Engineer: The site on this TIGR00725 family protein mixes greasy helical surface with hydroxyls, histidines and acidic loops. How does a binder cover the nonpolar parts and still satisfy the polar ones? We have a 94-residue minibinder to work from.

Target sequence: MRVSVIGASAPSADATENAHEVGRLLAERGHTVVCGGLGGVMRAACRGASEAGGHTIGILPGEDRDAANEYVATAIATGLGHARNALVVLNGDAVIAVDGAGGTLSEVGLSSVYDRPIAGLGAADAPHVEAVETPAEAVDYVEARVD

Starting binder: SEEKIQRRKDMARYLIKKIKRSIEELKNGEGEISSHIENYVSYLIVYIHLLKKGGGEYSEEIEELEKLLKEAKKLLDEKMDEEDREFYRRLMFQ

The two are predicted to dock like this:
């Protein structure tokens, strides 16, 4: 399946490790990482997936595909700016949020409108976000919830 | 289903609370990040549109979200110079 990974642009060291491990596990289990294609949590998740031989999709806010982080295999320019966050959620079967600082409120809200299961690993305490403690728990949760 | 409707209402009310607080902090000079206000405007336009597609089940939440959108647009106008403001208006309102 495709799993959207969202999170902080400037994560803590722990959040970076968690994002990397989420990406690695998703790839190991045959899933694709979808993200906004930029830095922080997005880059860490793409790195973890790429290192494990998985596929990574970056949906970028600007018009230049080359703005994607170096671990994005498929970069999609949109030119939509912040509105591109809807496409990140729409193109995943589920969402994993790592470290909820920054612009994650929009993606968390969009998960409810697009009926995407969402796990939070150090993320905001929003309603209907499954709070988990480990990367493995996040991946297990979204796998159990996707038809 | 009724469970999906309630989940969306719960999320909308949480977001109303968080965005309202963030807007008040920005009004008080606790943030100089114009990208936050631009993010809220872009997000609220899309989110309100999507909730409206669900019919009348979200009318109370939509009304509150539209008030926040109006506040965010006003704050964006106040924080931008005239050239940037005109550019933004063309992008958001065609």
């Amino acid at each position: 399946m495709r799993v959207s990974v969202i999170g902080a642009s400037a994560p803590s060291a722990d959040a970076t490790e968690n994002a990397h491990e989420v990406g690695r596990l998703l790839a190991e289990r045959g899933h694709t990482v979808v993200c906004g294609g930029l830095g922080g949590v997005m880059r860490a998740a793409c790195r973890g997936a790429s290192e494990a031989g998985g596929h990574t999709i970056g949906i970028l806010p600007g018009e230049d595909r080359d703005a994607a982080n170096e671990y994005v295999a498929t970069a999609i320019a949109t030119g939509l700016g912040h509105a591109r966050n809807a496409l990140v959620v729409l193109n995943g079967d589920a969402v994993i949020a790592v470290d909820g600082a920054g612009g994650t409120l929009s993606e968390v809200g969009l998960s409810s409108v697009y009926d995407r299961p969402i796990a939070g690993l150090g993320a905001a305490d929003a309603p209907h976000v499954e709070a988990v403690e480990t990367p493995a728990e996040a991946v297990d949760y979204v796998e159990a919830r996707v038809d | 289903s009724e469970e999906k409707i309630q989940r969306r209402k719960d999320m909308a009310r949480y977001l109303i609370k968080k965005i309202k607080r963030s807007i008040e902090e920005l009004k008080n000079g606790e943030g100089e990040i114009s990208s936050h206000i631009e993010n809220y405007v872009s997000y609220l336009i899309v989110y309100i549109h999507l909730l409206k597609k669900g019919g009348g089940e979200y009318s109370e939440e939509i009304e509150e979200l539209e008030k926040l959108l109006k506040e965010a647009k006003k704050l964006l106008d106040e924080k931008m110079d005239e050239e940037d403001r005109e550019f933004y208006r063309r992008l958001m309102f065609q």

Analyst: Every structure and outcome here comes from a model's predictions, with nothing measured in an assay. At the start, the binder's helix 1 runs along the target's helix bearing Ser112 and Val113 and the loops bearing Asp115, Pro127 and His128. Its helix 2 meets target His82, Leu110 and Tyr114, among others.

Engineer: The first trial pairs the binder mutations Asp10Gly and Asn39Ile. What happens?

Analyst: The pair is predicted to be harmful. Asp10 in helix 1 had rested on target Pro127 and His128, hydrogen bonding to the latter, while Asn39 in helix 2 touched target His82. The variant cannot be placed with confidence, and neither mutation can be blamed individually.

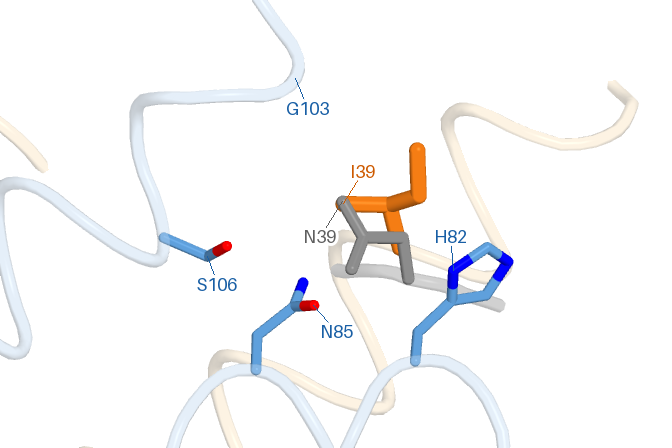
Asn39Ile near target His82, Asn85, Gly103 and Ser106, with the old side chain gray, the new one orange and target residues blue. In every panel, a dashed line is a polar contact in that particular model; some don't hold up in repeat predictions, and the text doesn't count them.

Engineer: What about Tyr14Lys?

Analyst: Predicted affinity falls sharply. This helix 1 ring lay against target Ala126 and Pro127, and with lysine there is no reliable pose. A flexible, charged chain is probably a poor substitute for a flat face against proline.

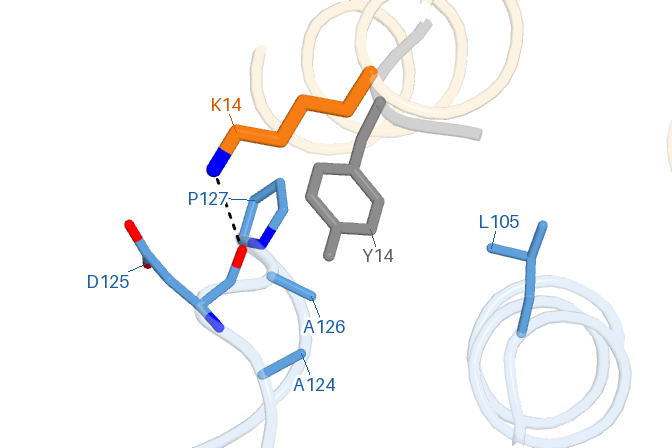
Tyr14Lys with target Leu105, Ala124, Asp125, Ala126 and Pro127.

Engineer: And the charge reversal Glu63Lys?

Analyst: It is predicted to be harmless but no help. Neither side chain at this helix 3 position keeps contact with the target. Binder Leu51 picks up target Val113, without evident benefit, and the mutation is not kept.

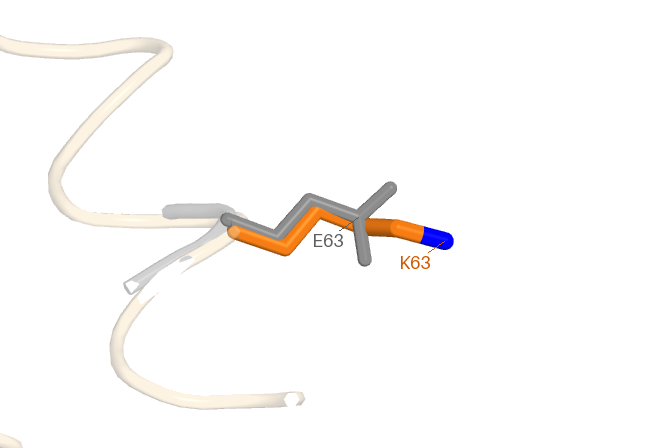
Glu63Lys, with no target residue near enough to draw.

Engineer: How does Phe87Leu fare?

Analyst: It scores about level with the starting design, which stays. Both residues are hydrophobic, and neither engages the target steadily from this spot in helix 4.

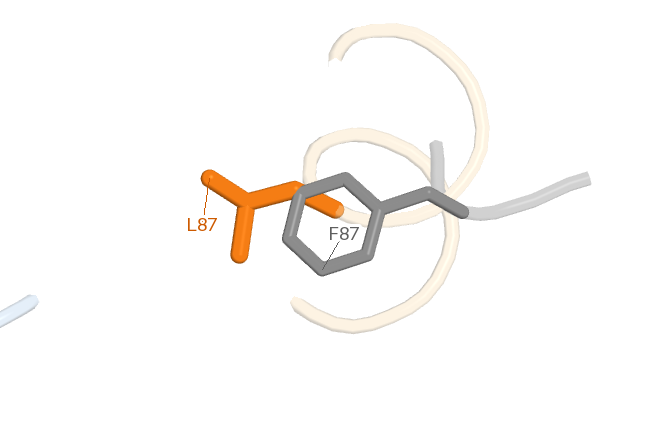
Phe87Leu, with no target residue within drawing range.

Engineer: What does Arg7Phe do?

Analyst: The binder is less likely to bind, by the model. Arg7 in helix 1 leaned on target His128, and phenylalanine touches Ser111 and Ser112 as well. Wider contact need not be better: the ring offers those hydroxyls no conventional hydrogen bond partner, which may be the cost.

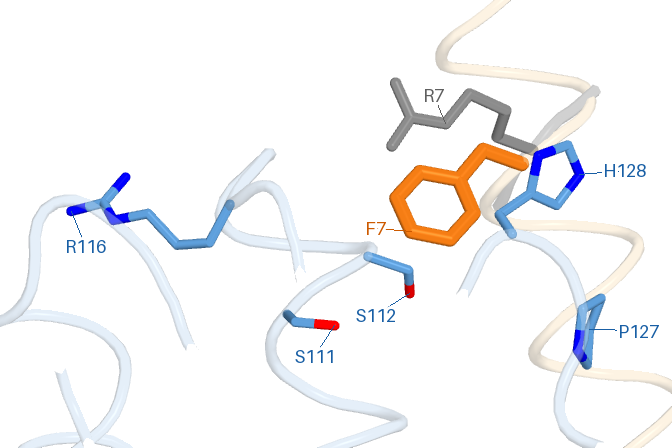
Arg7Phe with target Ser111, Ser112, Arg116, Pro127 and His128.

Engineer: And Ser35Thr?

Analyst: That scores below the starting design. Ser35 in helix 2 only grazed target His82, yet threonine leaves the pose uncertain. Branching near the backbone can strain a helix, but the contacts do not explain this result.

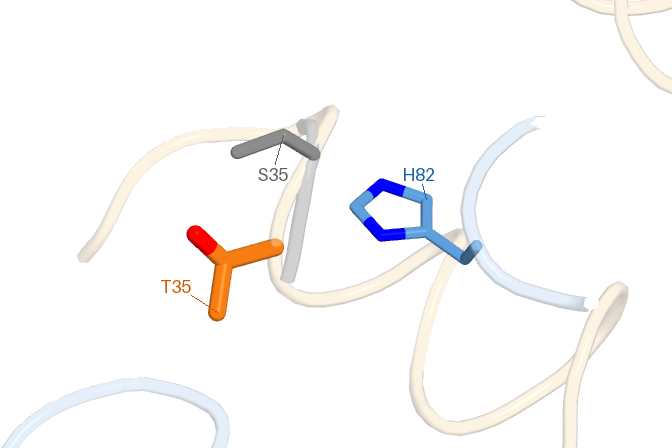
Ser35Thr near target His82, with the variant laid onto the earlier design's pose.

Engineer: What comes of Tyr14Phe together with Tyr47Ala?

Analyst: Predicted affinity rises, and both are carried into the running best. Phe14 keeps target Ala126 and Pro127 and adds Leu105, a nonpolar setting that should suit it. In helix 2, Ala47 only brushes the target Val113 that tyrosine lay against. Binder Glu38 and Asn39 also gain hydrogen bonds to target His82. This trial cannot divide the credit.

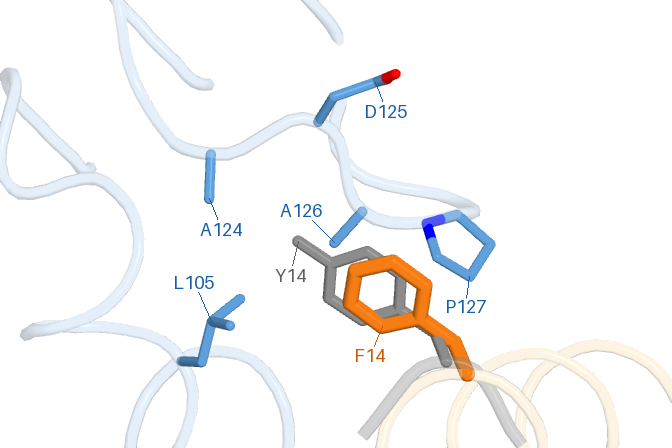
Tyr14Phe with target Leu105, Ala124, Asp125, Ala126 and Pro127.

Engineer: On that design, what does Lys52Leu do?

Analyst: It is predicted to be helpful and is kept. This helix 2 position has no lasting target contact before or after, but the pose shifts. Binder Arg7 now hydrogen bonds to target Ser112 and the backbone of Ser111. Meanwhile binder Met11 leaves target Ala126, and binder Leu15 and Lys18 leave target Leu105. The effect seems indirect, perhaps through how the binder's helices settle.

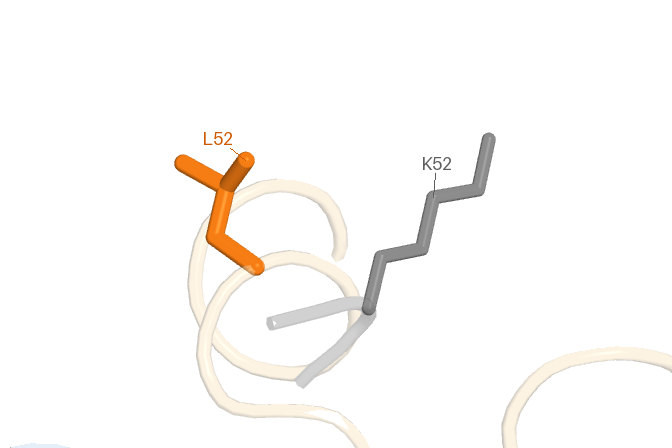
Lys52Leu, with the old binder laid onto the new pose and no target residue near enough to draw.

Engineer: And Ile48Lys?

Analyst: It scores above the running best and replaces it. Neither residue at this helix 2 position holds onto the target. However, binder Lys18 gains a salt bridge with target Asp125, which may account for the gain. How the mutation brings that about is unclear.

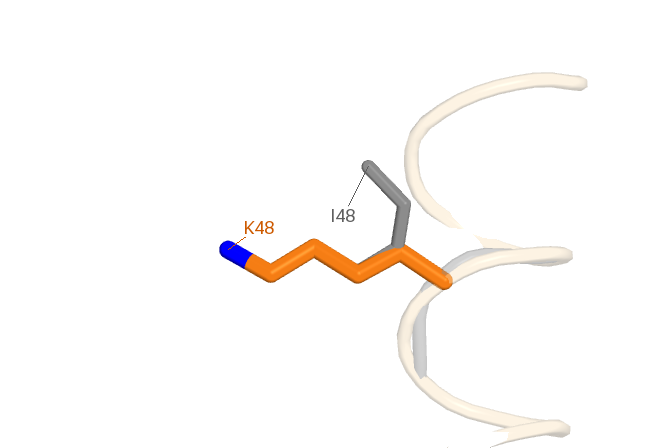
Ile48Lys, with no target residue close enough to show.

Engineer: Does Val41Ser change anything?

Analyst: Predicted affinity holds about steady, so valine stays. Both side chains sit against target His82 from helix 2, and serine adds a hydrogen bond to it. That bond may merely repay the cost of taking a hydroxyl out of water.

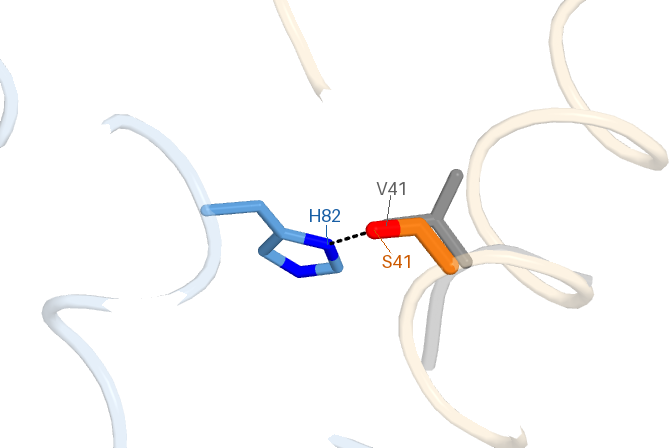
Val41Ser with target His82.

Engineer: What about Arg8Tyr?

Analyst: It is predicted to be very harmful. From helix 1, Arg8 formed a salt bridge with target Asp115 and a hydrogen bond to the backbone of Val113. Tyrosine retains only the packing on Val113. Binder Arg7 takes over Asp115 but loses its bonds to target Ser112 and the backbones of Ser111 and Arg116. Apparently one arginine cannot do both jobs.

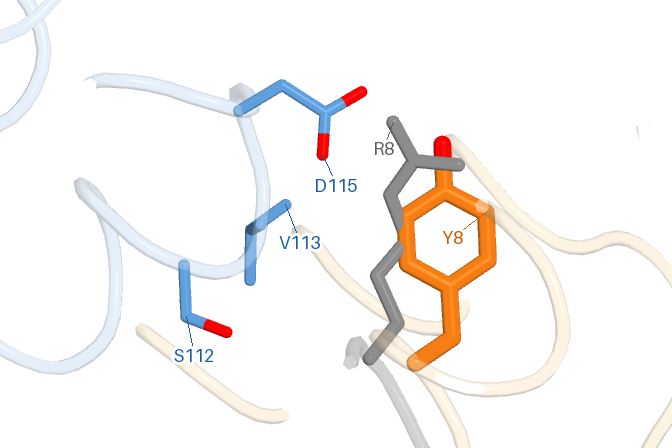
Arg8Tyr with target Ser112, Val113 and Asp115.

Engineer: What if Phe14Tyr puts the hydroxyl back?

Analyst: Predicted affinity falls. Tyrosine covers target Asp125, Ala126 and Pro127 as phenylalanine does, and even hydrogen bonds to Asp125. But binder Arg7 loses its bonds to target Ser111 and Ser112, suggesting that the hydroxyl nudges helix 1 out of position. This isolates a preference for phenylalanine, at least in this background.

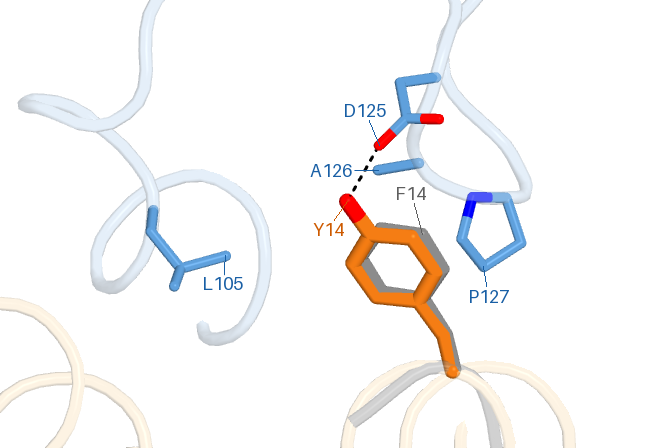
Phe14Tyr with target Leu105, Asp125, Ala126 and Pro127.

Engineer: How do Asp10Leu and Leu91Phe do together?

Analyst: They score far below the running best. Leu10 loses target His128 and scarcely reaches Pro127. In helix 4, Phe91 still touches target His82 but lacks the backbone-to-backbone hydrogen bond that Leu91 made with it. Binder Arg7 again trades the target serines for Asp115. Either mutation, or both, could be responsible.

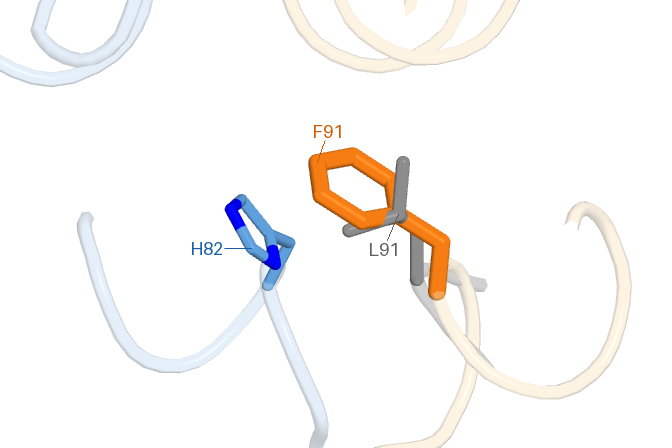
Leu91Phe with target His82.

Engineer: And Tyr43Asp?

Analyst: By the model, that variant is much less likely to bind. Tyr43 in helix 2 covered target Leu105, whereas aspartate hydrogen bonds to His82 and Ser106. The pose shifts: binder Phe14, Asn39 and Val46 gain contacts with target Leu105, His82 and Leu110 respectively, but Arg7 loses the serines. A small charged group probably cannot replace a ring beside this greasy patch.

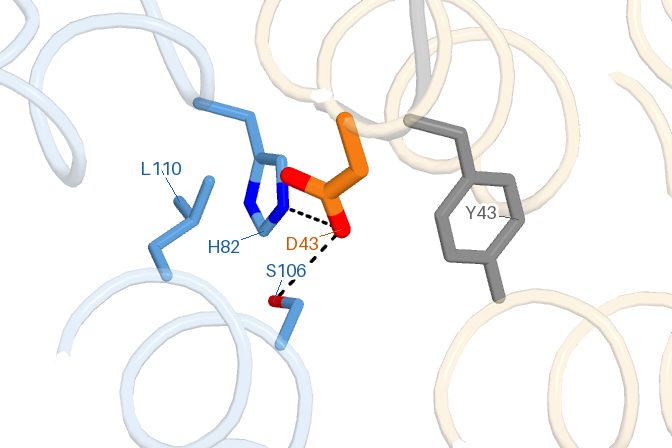
Tyr43Asp with target His82, Ser106 and Leu110, the old binder laid onto the new pose.

Engineer: What does Asp10Glu do?

Analyst: It is predicted to be harmful. Glutamate keeps the hydrogen bond to target His128 but gives up Pro127. Binder Arg7 leaves the serines, gains a backbone hydrogen bond with His128 and comes near the like charge of target Arg145. The extra methylene seems to disturb the local fit.

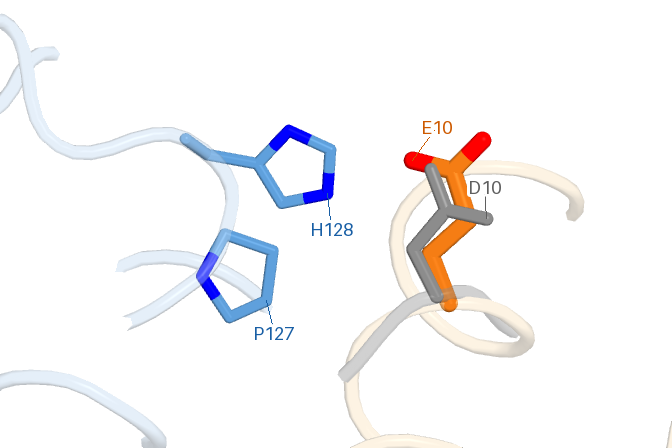
Asp10Glu with target Pro127 and His128.

Engineer: Which design comes out best overall?

Analyst: The one carrying Tyr14Phe, Tyr47Ala, Lys52Leu and Ile48Lys. It scores far above the start, with a confidently predicted interface.

Final binder: SEEKIQRRKDMARFLIKKIKRSIEELKNGEGEISSHIENYVSYLIVAKHLLLKGGGEYSEEIEELEKLLKEAKKLLDEKMDEEDREFYRRLMFQ

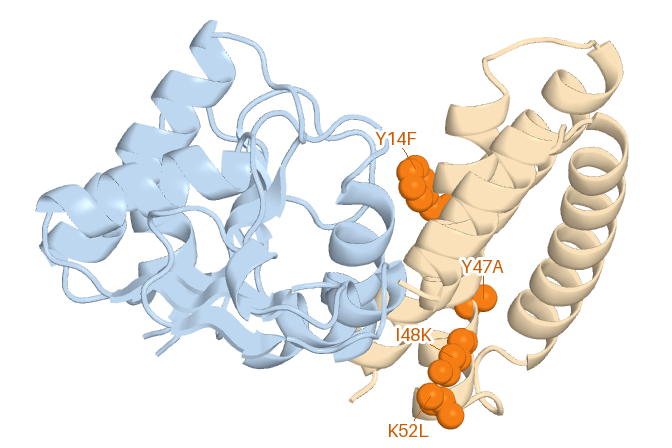
The final complex, with the target pale blue, the binder pale orange and side chains that differ from the start as orange spheres.

Engineer: So what does this target want from a binder?

Analyst: The predictions favor nonpolar packing held in place by well-positioned polar groups. On binder helix 1, that means Arg7 for target Ser111 and Ser112, Arg8 for Asp115, a short acid at position 10 for His128, and phenylalanine at 14 against Pro127. On helix 2, they favor the Tyr43 ring over target Leu105.

Other modelled contacts were not tested individually. Binder Met11 covers target Val108 and Gly109, Lys18 pairs with Asp125, and Ile45, Val46, His49, Leu50 and Lys53 line the stretch from Ser106 to Tyr114. The backbones of binder Leu91 and Gln94 bond to target His82 and Gly81.

The predictions argue against replacing either arginine with an aromatic ring, lengthening Asp10, putting threonine at 35, or trading the rings at 14 and 43 for the charged residues tried. Positions without target contact, such as 48 and 52, can still matter. An added hydrogen bond does not guarantee higher predicted affinity, and every variant that broke Arg7's bonds to the serines scores lower.